# Exploring a minibinder's interface with a DUF2591 protein

The target is a DUF2591 domain-containing protein from Gammaproteobacteria, possibly just one domain of it.

Target sequence: MSEFVEVKTADLVGKALDYATAKAAGIPMFEMGESWPGNAAVTEATKVNPAVICDLKRGLYLEASLRSVPWSPSTDWGQGGPLIEKHAVTLTPFAINFGGAPSYWLVQPWDQQGLAVDGPTALVAACRAIVASVLGETVSVPKELLS

Starting binder: GPRIPVGLFNIENEEDKKKAEEAVKKLKERGIKVEAEFIKALDKLRAGIYVYDVLPKSEKDKILEEILKNSGLKQP

Here is the predicted structure of the unmutated complex.
């Protein structure tokens, strides 16, 4: 079992953000450092419904029916887009560099208009907003995901 | 008309708020319909700068550049 650390939701990026996003989305999670794949409990749990596997060395995977893909909703529109739709957020783009395309995003959940979250991409900001709306301004994540 | 975002800036203290207000004031003196909105983004405070005019991208870029060069405000 990995050691968990408390992180501000506003600072979440990368694997830590993706982990917190799965937790906020209510997706079942397993920590696997020794026996994966082929763990009987994981296999049974993911026969019908997917789960996120936290591999201490390799990172996060979405597992279903003995198939695994990287879990990265904060960078993969195929995974993050459905979450944005389900949680219904407002996305406001800003240009933060001279002459550039929109490069920073403010996000507000539809049902929490006083809650605002931002980030350097639409998916990062949206995932942070989803985490903030469900889990609050801090979240516990395995320390291995912070690097 | 619609409110169009131009820039987003960090607000760490009262001096930053005054810088944002001064930047907006200078733009208004030039006839630009602009405002600052102070936004709490979790534990962070931002100033959003918006225009109400239909402006070409090049003009919006000049506004952003002016704020970046002259106000002392920093971006996220």
């Amino acid at each position: 079992m990995s050691e968990f650390v408390e992180v501000k939701t506003a600072d979440l990026v990368g694997k830590a953000l993706d982990y917190a996003t799965a937790k906020a989305a209510g997706i079942p999670m397993f920590e696997m450092g020794e026996s994966w794949p082929g763990n009987a409990a994981v296999t049974e749990a993911t026969k019908v419904n997917p789960a996120v596997i936290c591999d201490l060395k390799r990172g996060l995977y979405l597992e279903a029916s003995l198939r695994s893909v990287p879990w990265s909703p904060s960078t993969d529109w195929g995974q993050g887009g459905p979450l944005i739709e389900k949680h219904a957020v407002t996305l406001t783009p800003f240009a933060i560099n001279f002459g550039g395309a929109p490069s920073y995003w403010l996000v507000q959940p539809w049902d929490q208009q006083g809650l605002a979250v931002d980030g350097p991409t639409a998916l990062v900001a949206a995932c942070r907003a989803i985490v903030a709306s469900v889990l609050g301004e801090t979240v516990s994540v395995p320390k291995e995901l912070l690097s | 008309g619609p409110r169009i975002p131009v820039g987003l800036f960090n607000i760490e203290n009262e001096e930053d708020k005054k810088k944002a207000e001064e930047a907006v004031k200078k733009l208004k003196e030039r006839g630009i319909k602009v405002e600052a909105e102070f936004i709490k983004a979790l534990d962070k405070l931002r100033a959003g700068i918006y225009v109400y005019d239909v402006l070409p991208k090049s003009e919006k870029d000049k506004i952003l550049e002016e704020i970046l060069k002259n106000s002392g405000l920093k971006q996220p």

All structures and binding effects described here were computed, and none were measured.

## Around the target's I96 and F98

The first trial made the change D61A in the binder's second helix, where the aspartate lay against target G99. Carrying D61A, the predicted complex appeared far more stable than the starting one, and this design became the reference. The alanine made no lasting contact, but the binder's first strand gained several: I4 met target F98, F9 met I96, and V6 formed a backbone hydrogen bond with I96. Removing a charge that had no partner may have let the binder settle more comfortably.

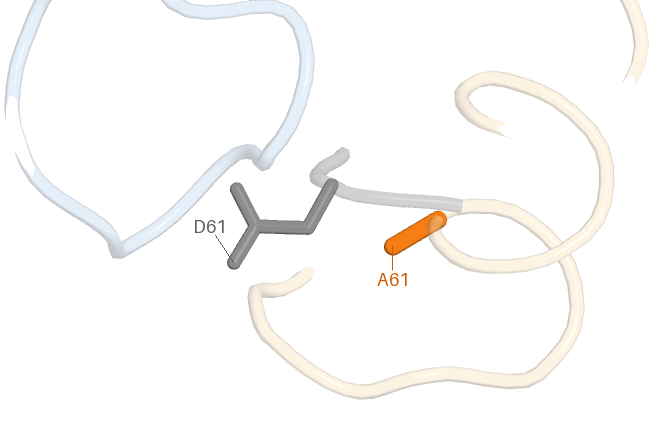
D61A, with the old binder overlaid on the new pose, the old side chain gray and the new one orange; target residues, blue in the close-ups, are too distant to appear here. Here and below, any dashes link polar atoms that lie close in one sampled model; the text counts only contacts that most of the models share.

Trial 2 combined F9V and L42V. Binder F9 rested on target I96, while L42 sat among T9, A10, V117, A132 and E137 and hydrogen-bonded to A116 through its backbone. The prediction was strongly unfavorable, and no reliable binding arrangement emerged. Both changes shortened hydrophobic side chains, but their effects could not be separated.

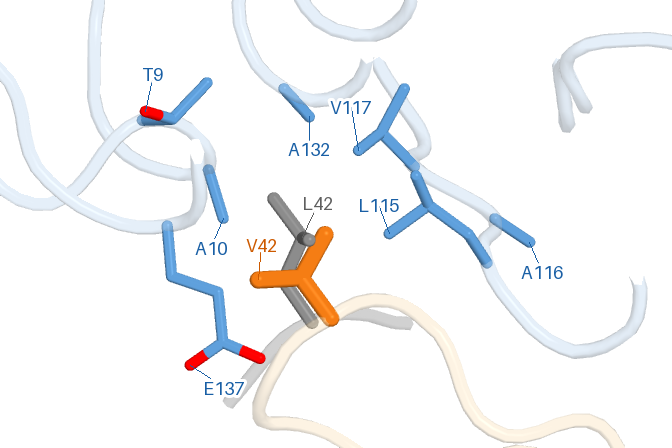
L42V among target T9, A10, L115, A116, V117, A132 and E137.

Trial 3 tested G7S in the first strand, where the glycine only grazed target F94. With G7S, the binder likely ranked alongside the reference. The serine hydrogen-bonded to the backbone of target A95, but the three strand contacts gained in the first trial disappeared. New hydrogen bonds may have offset that loss.

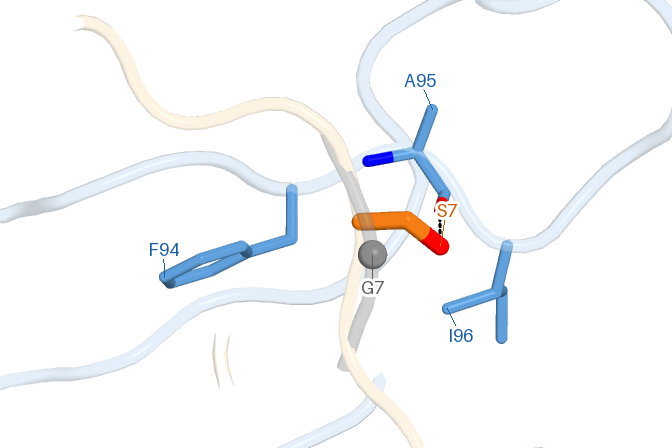
G7S beside target F94, A95 and I96.

## The charged patch

Trial 4 introduced R46Q in the binder's third strand, where the arginine formed a salt bridge with target D118. Predicted affinity fell. The glutamine still hydrogen-bonded to D118, and binder K44 took up a salt bridge with it, but binder D43 lost its bridge to target K8. A neutral amide was probably a poor substitute for arginine's charge and reach.

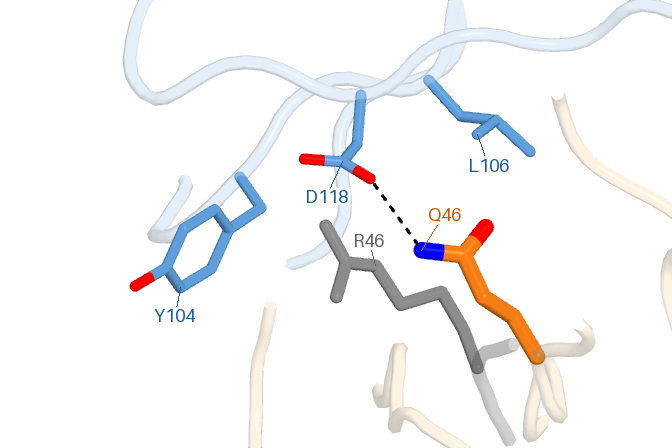
R46Q near target Y104, L106 and D118.

Trial 5 put D43S in the loop just before that strand, replacing the aspartate paired with target K8. Set against the reference, the variant's modelled binding was far inferior. The serine only brushed target K8, A10 and E137, and binder L68 lost contact with I96. Losing the negative charge near K8 was a plausible cause.

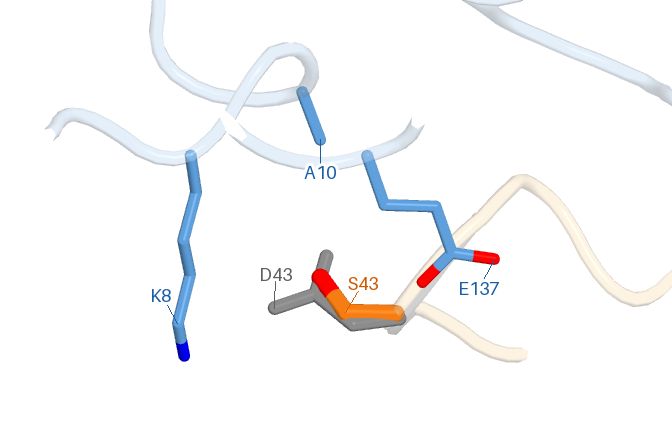
D43S near target K8, A10 and E137.

## The aromatic contacts

Trial 6 tried Y50F in the third strand, where the tyrosine leaned on target F94. The predicted complex appeared as stable as the reference. Phenylalanine kept the contact, suggesting that the hydroxyl contributed little.

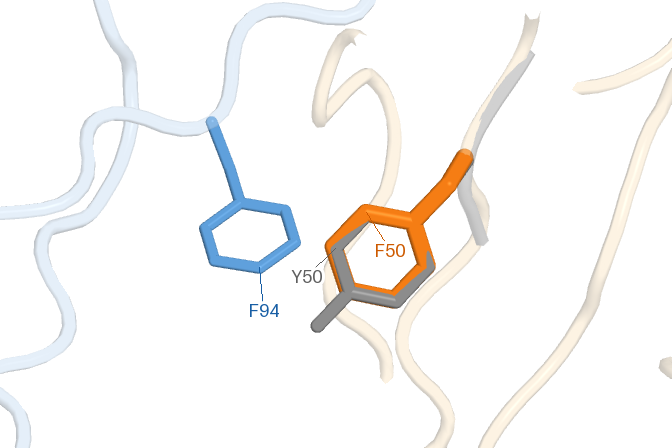
Y50F beside target F94.

Trial 7 made the change I4Y where the binder's first strand touched target F98. The computed effect on binding was essentially nil. Tyrosine also lay against F98, so the position seemed to accept either an aliphatic or an aromatic side chain.

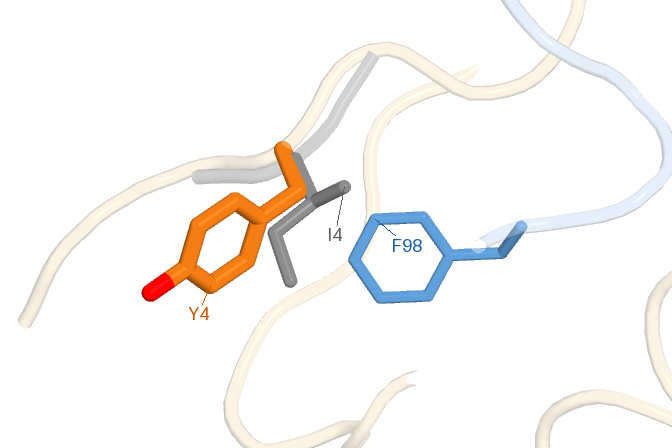
I4Y beside target F98.

## The second helix and the strands

Trial 8 reversed a charge with K69E, at a helix position that rested against target I96. The binder likely ranked level with the reference. Glutamate hardly reached I96, which suggested that neither the lysine's contact nor its charge mattered much.

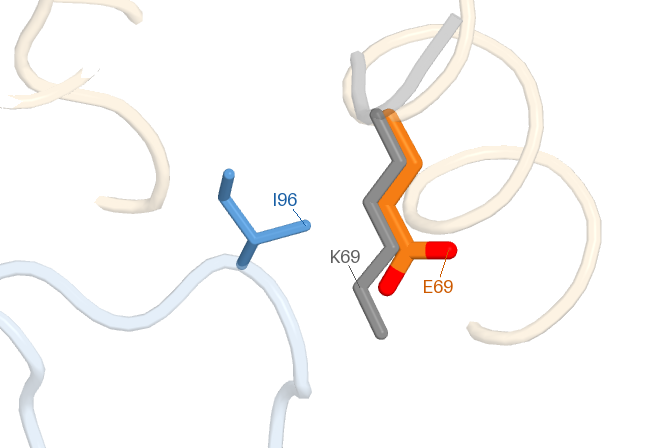
K69E near target I96.

Trial 9 paired R46Q with L68V, altering the binder's salt bridge to target D118 and a helix contact with I96. Together they sharply lowered predicted affinity. Q46 kept a hydrogen bond to D118, but V68 no longer held onto the target, and binder I4, V6 and F9 lost their contacts with F98 and I96. The drop exceeded that of R46Q alone, so the shorter side chain at 68 probably added to the cost.

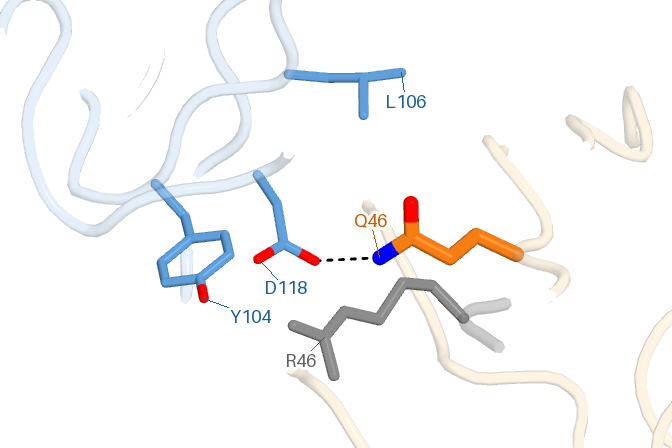
R46Q, one of this trial's two changes, near target Y104, L106 and D118.

Trial 10 reversed another helix charge with E65K, where the glutamate lay along target I96 and N97. Modelled binding was indistinguishable from that of the reference. The lysine hydrogen-bonded to N97, and a long side chain of either charge apparently served.

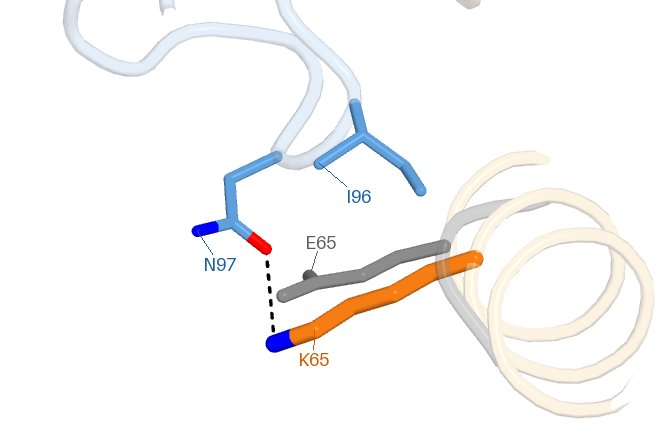
E65K beside target I96 and N97.

Trial 11 combined V6I with R46Q. Binder V6 made a backbone hydrogen bond to target I96, and R46 paired with D118. The predicted complex appeared far less stable than the reference, with no dependable placement of the binder. This again exceeded the cost of R46Q alone. Isoleucine's extra bulk may have disturbed the strand, though there were no contacts to confirm it.

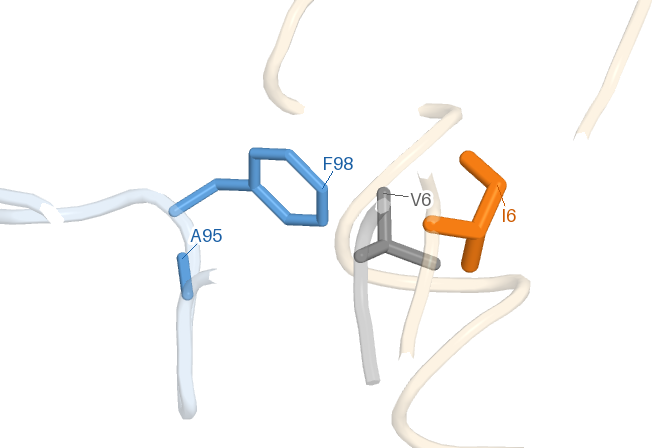
V6I near target A95 and F98.

Trial 12 joined E37I to Y50F. Binder E37, in the second strand, had no persistent target contact, while Y50 touched F94. The pair was predicted to be neutral. I37 stayed clear of the target and F50 kept the contact with F94, much as it had on its own.

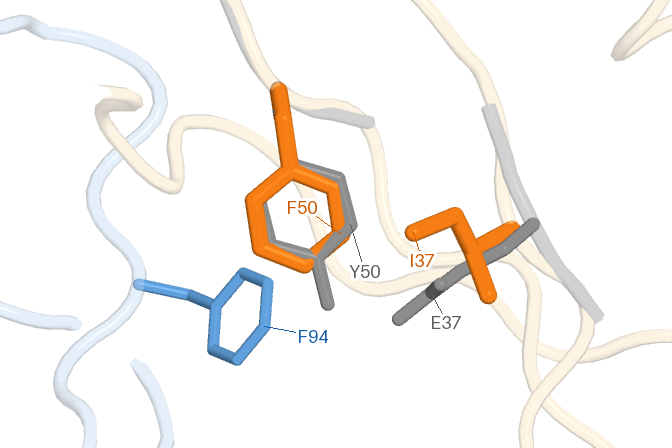
Y50F and E37I, with target F94.

## The F94 to D118 surface and nearby loops

Trial 13 introduced L8W and L55I. Binder L8, in the first strand, touched target F94, Y104 and D118, while L55, in a loop, just grazed F98. With both changes, the binder likely ranked above the reference, and it became the new reference. Tryptophan kept the leucine's contacts, reached L106 and hydrogen-bonded to D118, whereas I55 remained marginal. A broad ring with an NH donor suits a hydrophobic surface bordered by an acid, making W8 the likelier contributor, although neither change was tested alone.

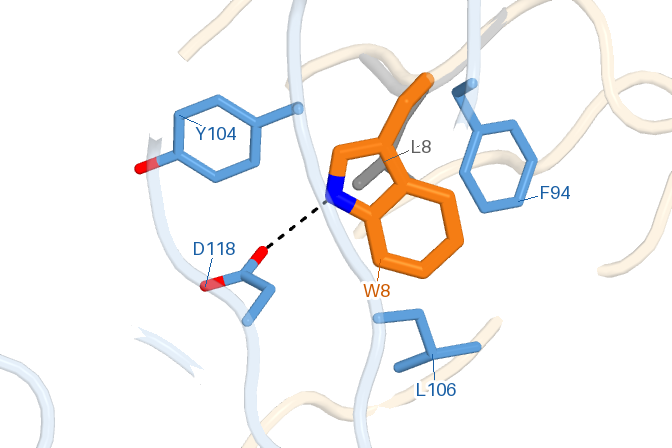
L8W against target F94, Y104, L106 and D118.

Trial 14 made two helix changes, A61S and E65D. Binder A61 lightly touched target F98, and E65 lay along I96 and N97. Predicted affinity dropped steeply. S61 only skimmed N97, D65 lost steady contact, and binder I4, V6 and F9 again gave up their contacts with F98 and I96. Renewed polarity at 61, the shorter reach at 65, or both could have been responsible.

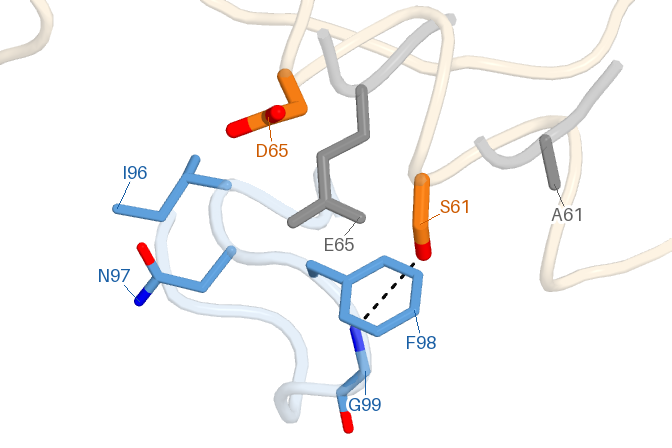
E65D and A61S near target I96, N97, F98 and G99.

Trial 15 combined D43E and I49L. Binder D43 formed the salt bridge with target K8, and I49 had only slight contact with F94. Modelled binding matched that of the reference. L49 remained peripheral, while E43 lost the bridge and sat near the like charges of target D11 and E137. The contacts did not explain why this was tolerated when D43S was not. An acid in this loop may matter more than the exact pairing.

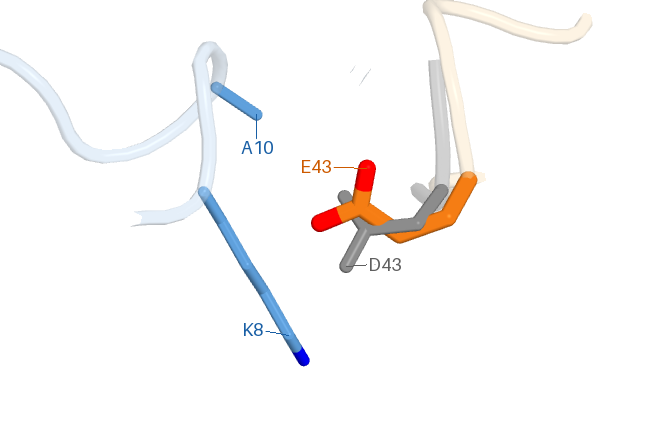
D43E near target K8 and A10.

Trial 16 applied R46Q alone to the reference that now carried W8, again replacing the arginine paired with target D118. The predicted complex appeared far less stable, and the binder could not be placed reliably. The tryptophan's hydrogen bond to D118 evidently did not make the salt bridge dispensable.

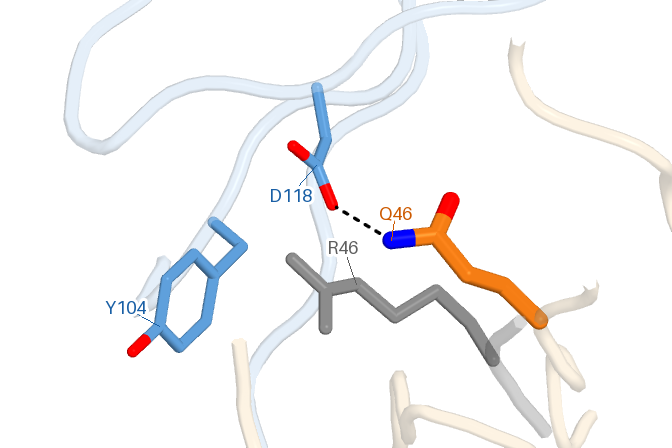
R46Q near target Y104 and D118.

Trial 17 coupled R46Q with Y50F, changing the binder residues that met target D118 and F94. The prediction was strongly unfavorable, again without a trustworthy binding arrangement. Since Y50F had been neutral earlier and R46Q alone had just had a similar effect, losing the arginine was the likely cause.

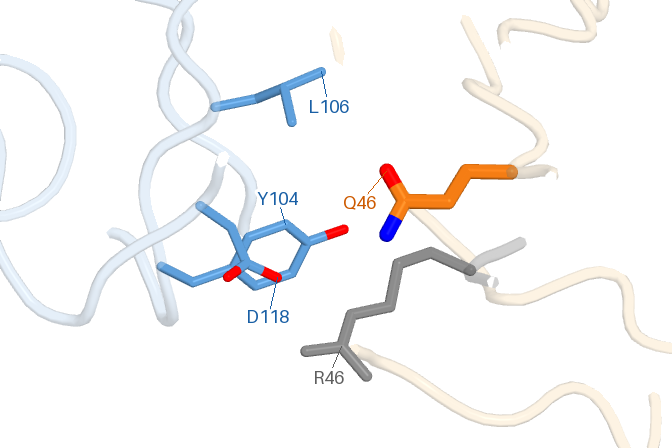
R46Q, made alongside Y50F, near target Y104, L106 and D118.

## What this target wants from a binder

The best design came from trial 13 and carried D61A, L8W and L55I. It was predicted to bind far better than the starting design, with a confidently modelled interface.

Final binder: GPRIPVGWFNIENEEDKKKAEEAVKKLKERGIKVEAEFIKALDKLRAGIYVYDVIPKSEKAKILEEILKNSGLKQP

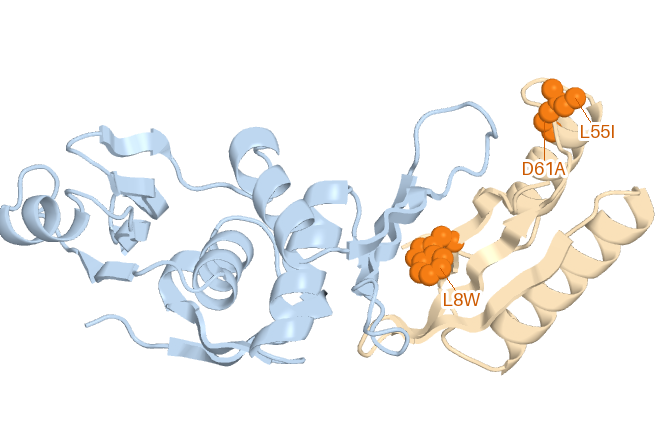
The final complex, with the target pale blue, the binder pale orange and the side chains that differ from the start shown as orange spheres.

The predictions favor a first strand that hydrogen-bonds through the backbone of V6 to target A95 and I96, with hydrophobic side chains around it. Binder I4 and F9, along with L68 from the helix, covered target F98 and I96, while Y50 met F94. Tryptophan at 8, introduced together with I55, spanned target F94, Y104 and L106 and donated a hydrogen bond to D118. At 61, small, nonpolar alanine was strongly preferred to aspartate.

Across the rest of the interface, the predictions favor arginine at binder position 46 opposite target D118, and an acidic residue at 43 near K8. Binder L42 filled the site around target V117 and A132, and K44 paired with D11, though neither was changed on its own.

There appears to be room for tyrosine at 4, serine at 7, phenylalanine at 50, and either charge at 65 and 69. The clearest changes to avoid are R46Q and D43S. Shortening the side chains at 9, 42, 65 or 68, enlarging V6, or placing serine at 61 also looks risky, but those predictions came only from combined changes.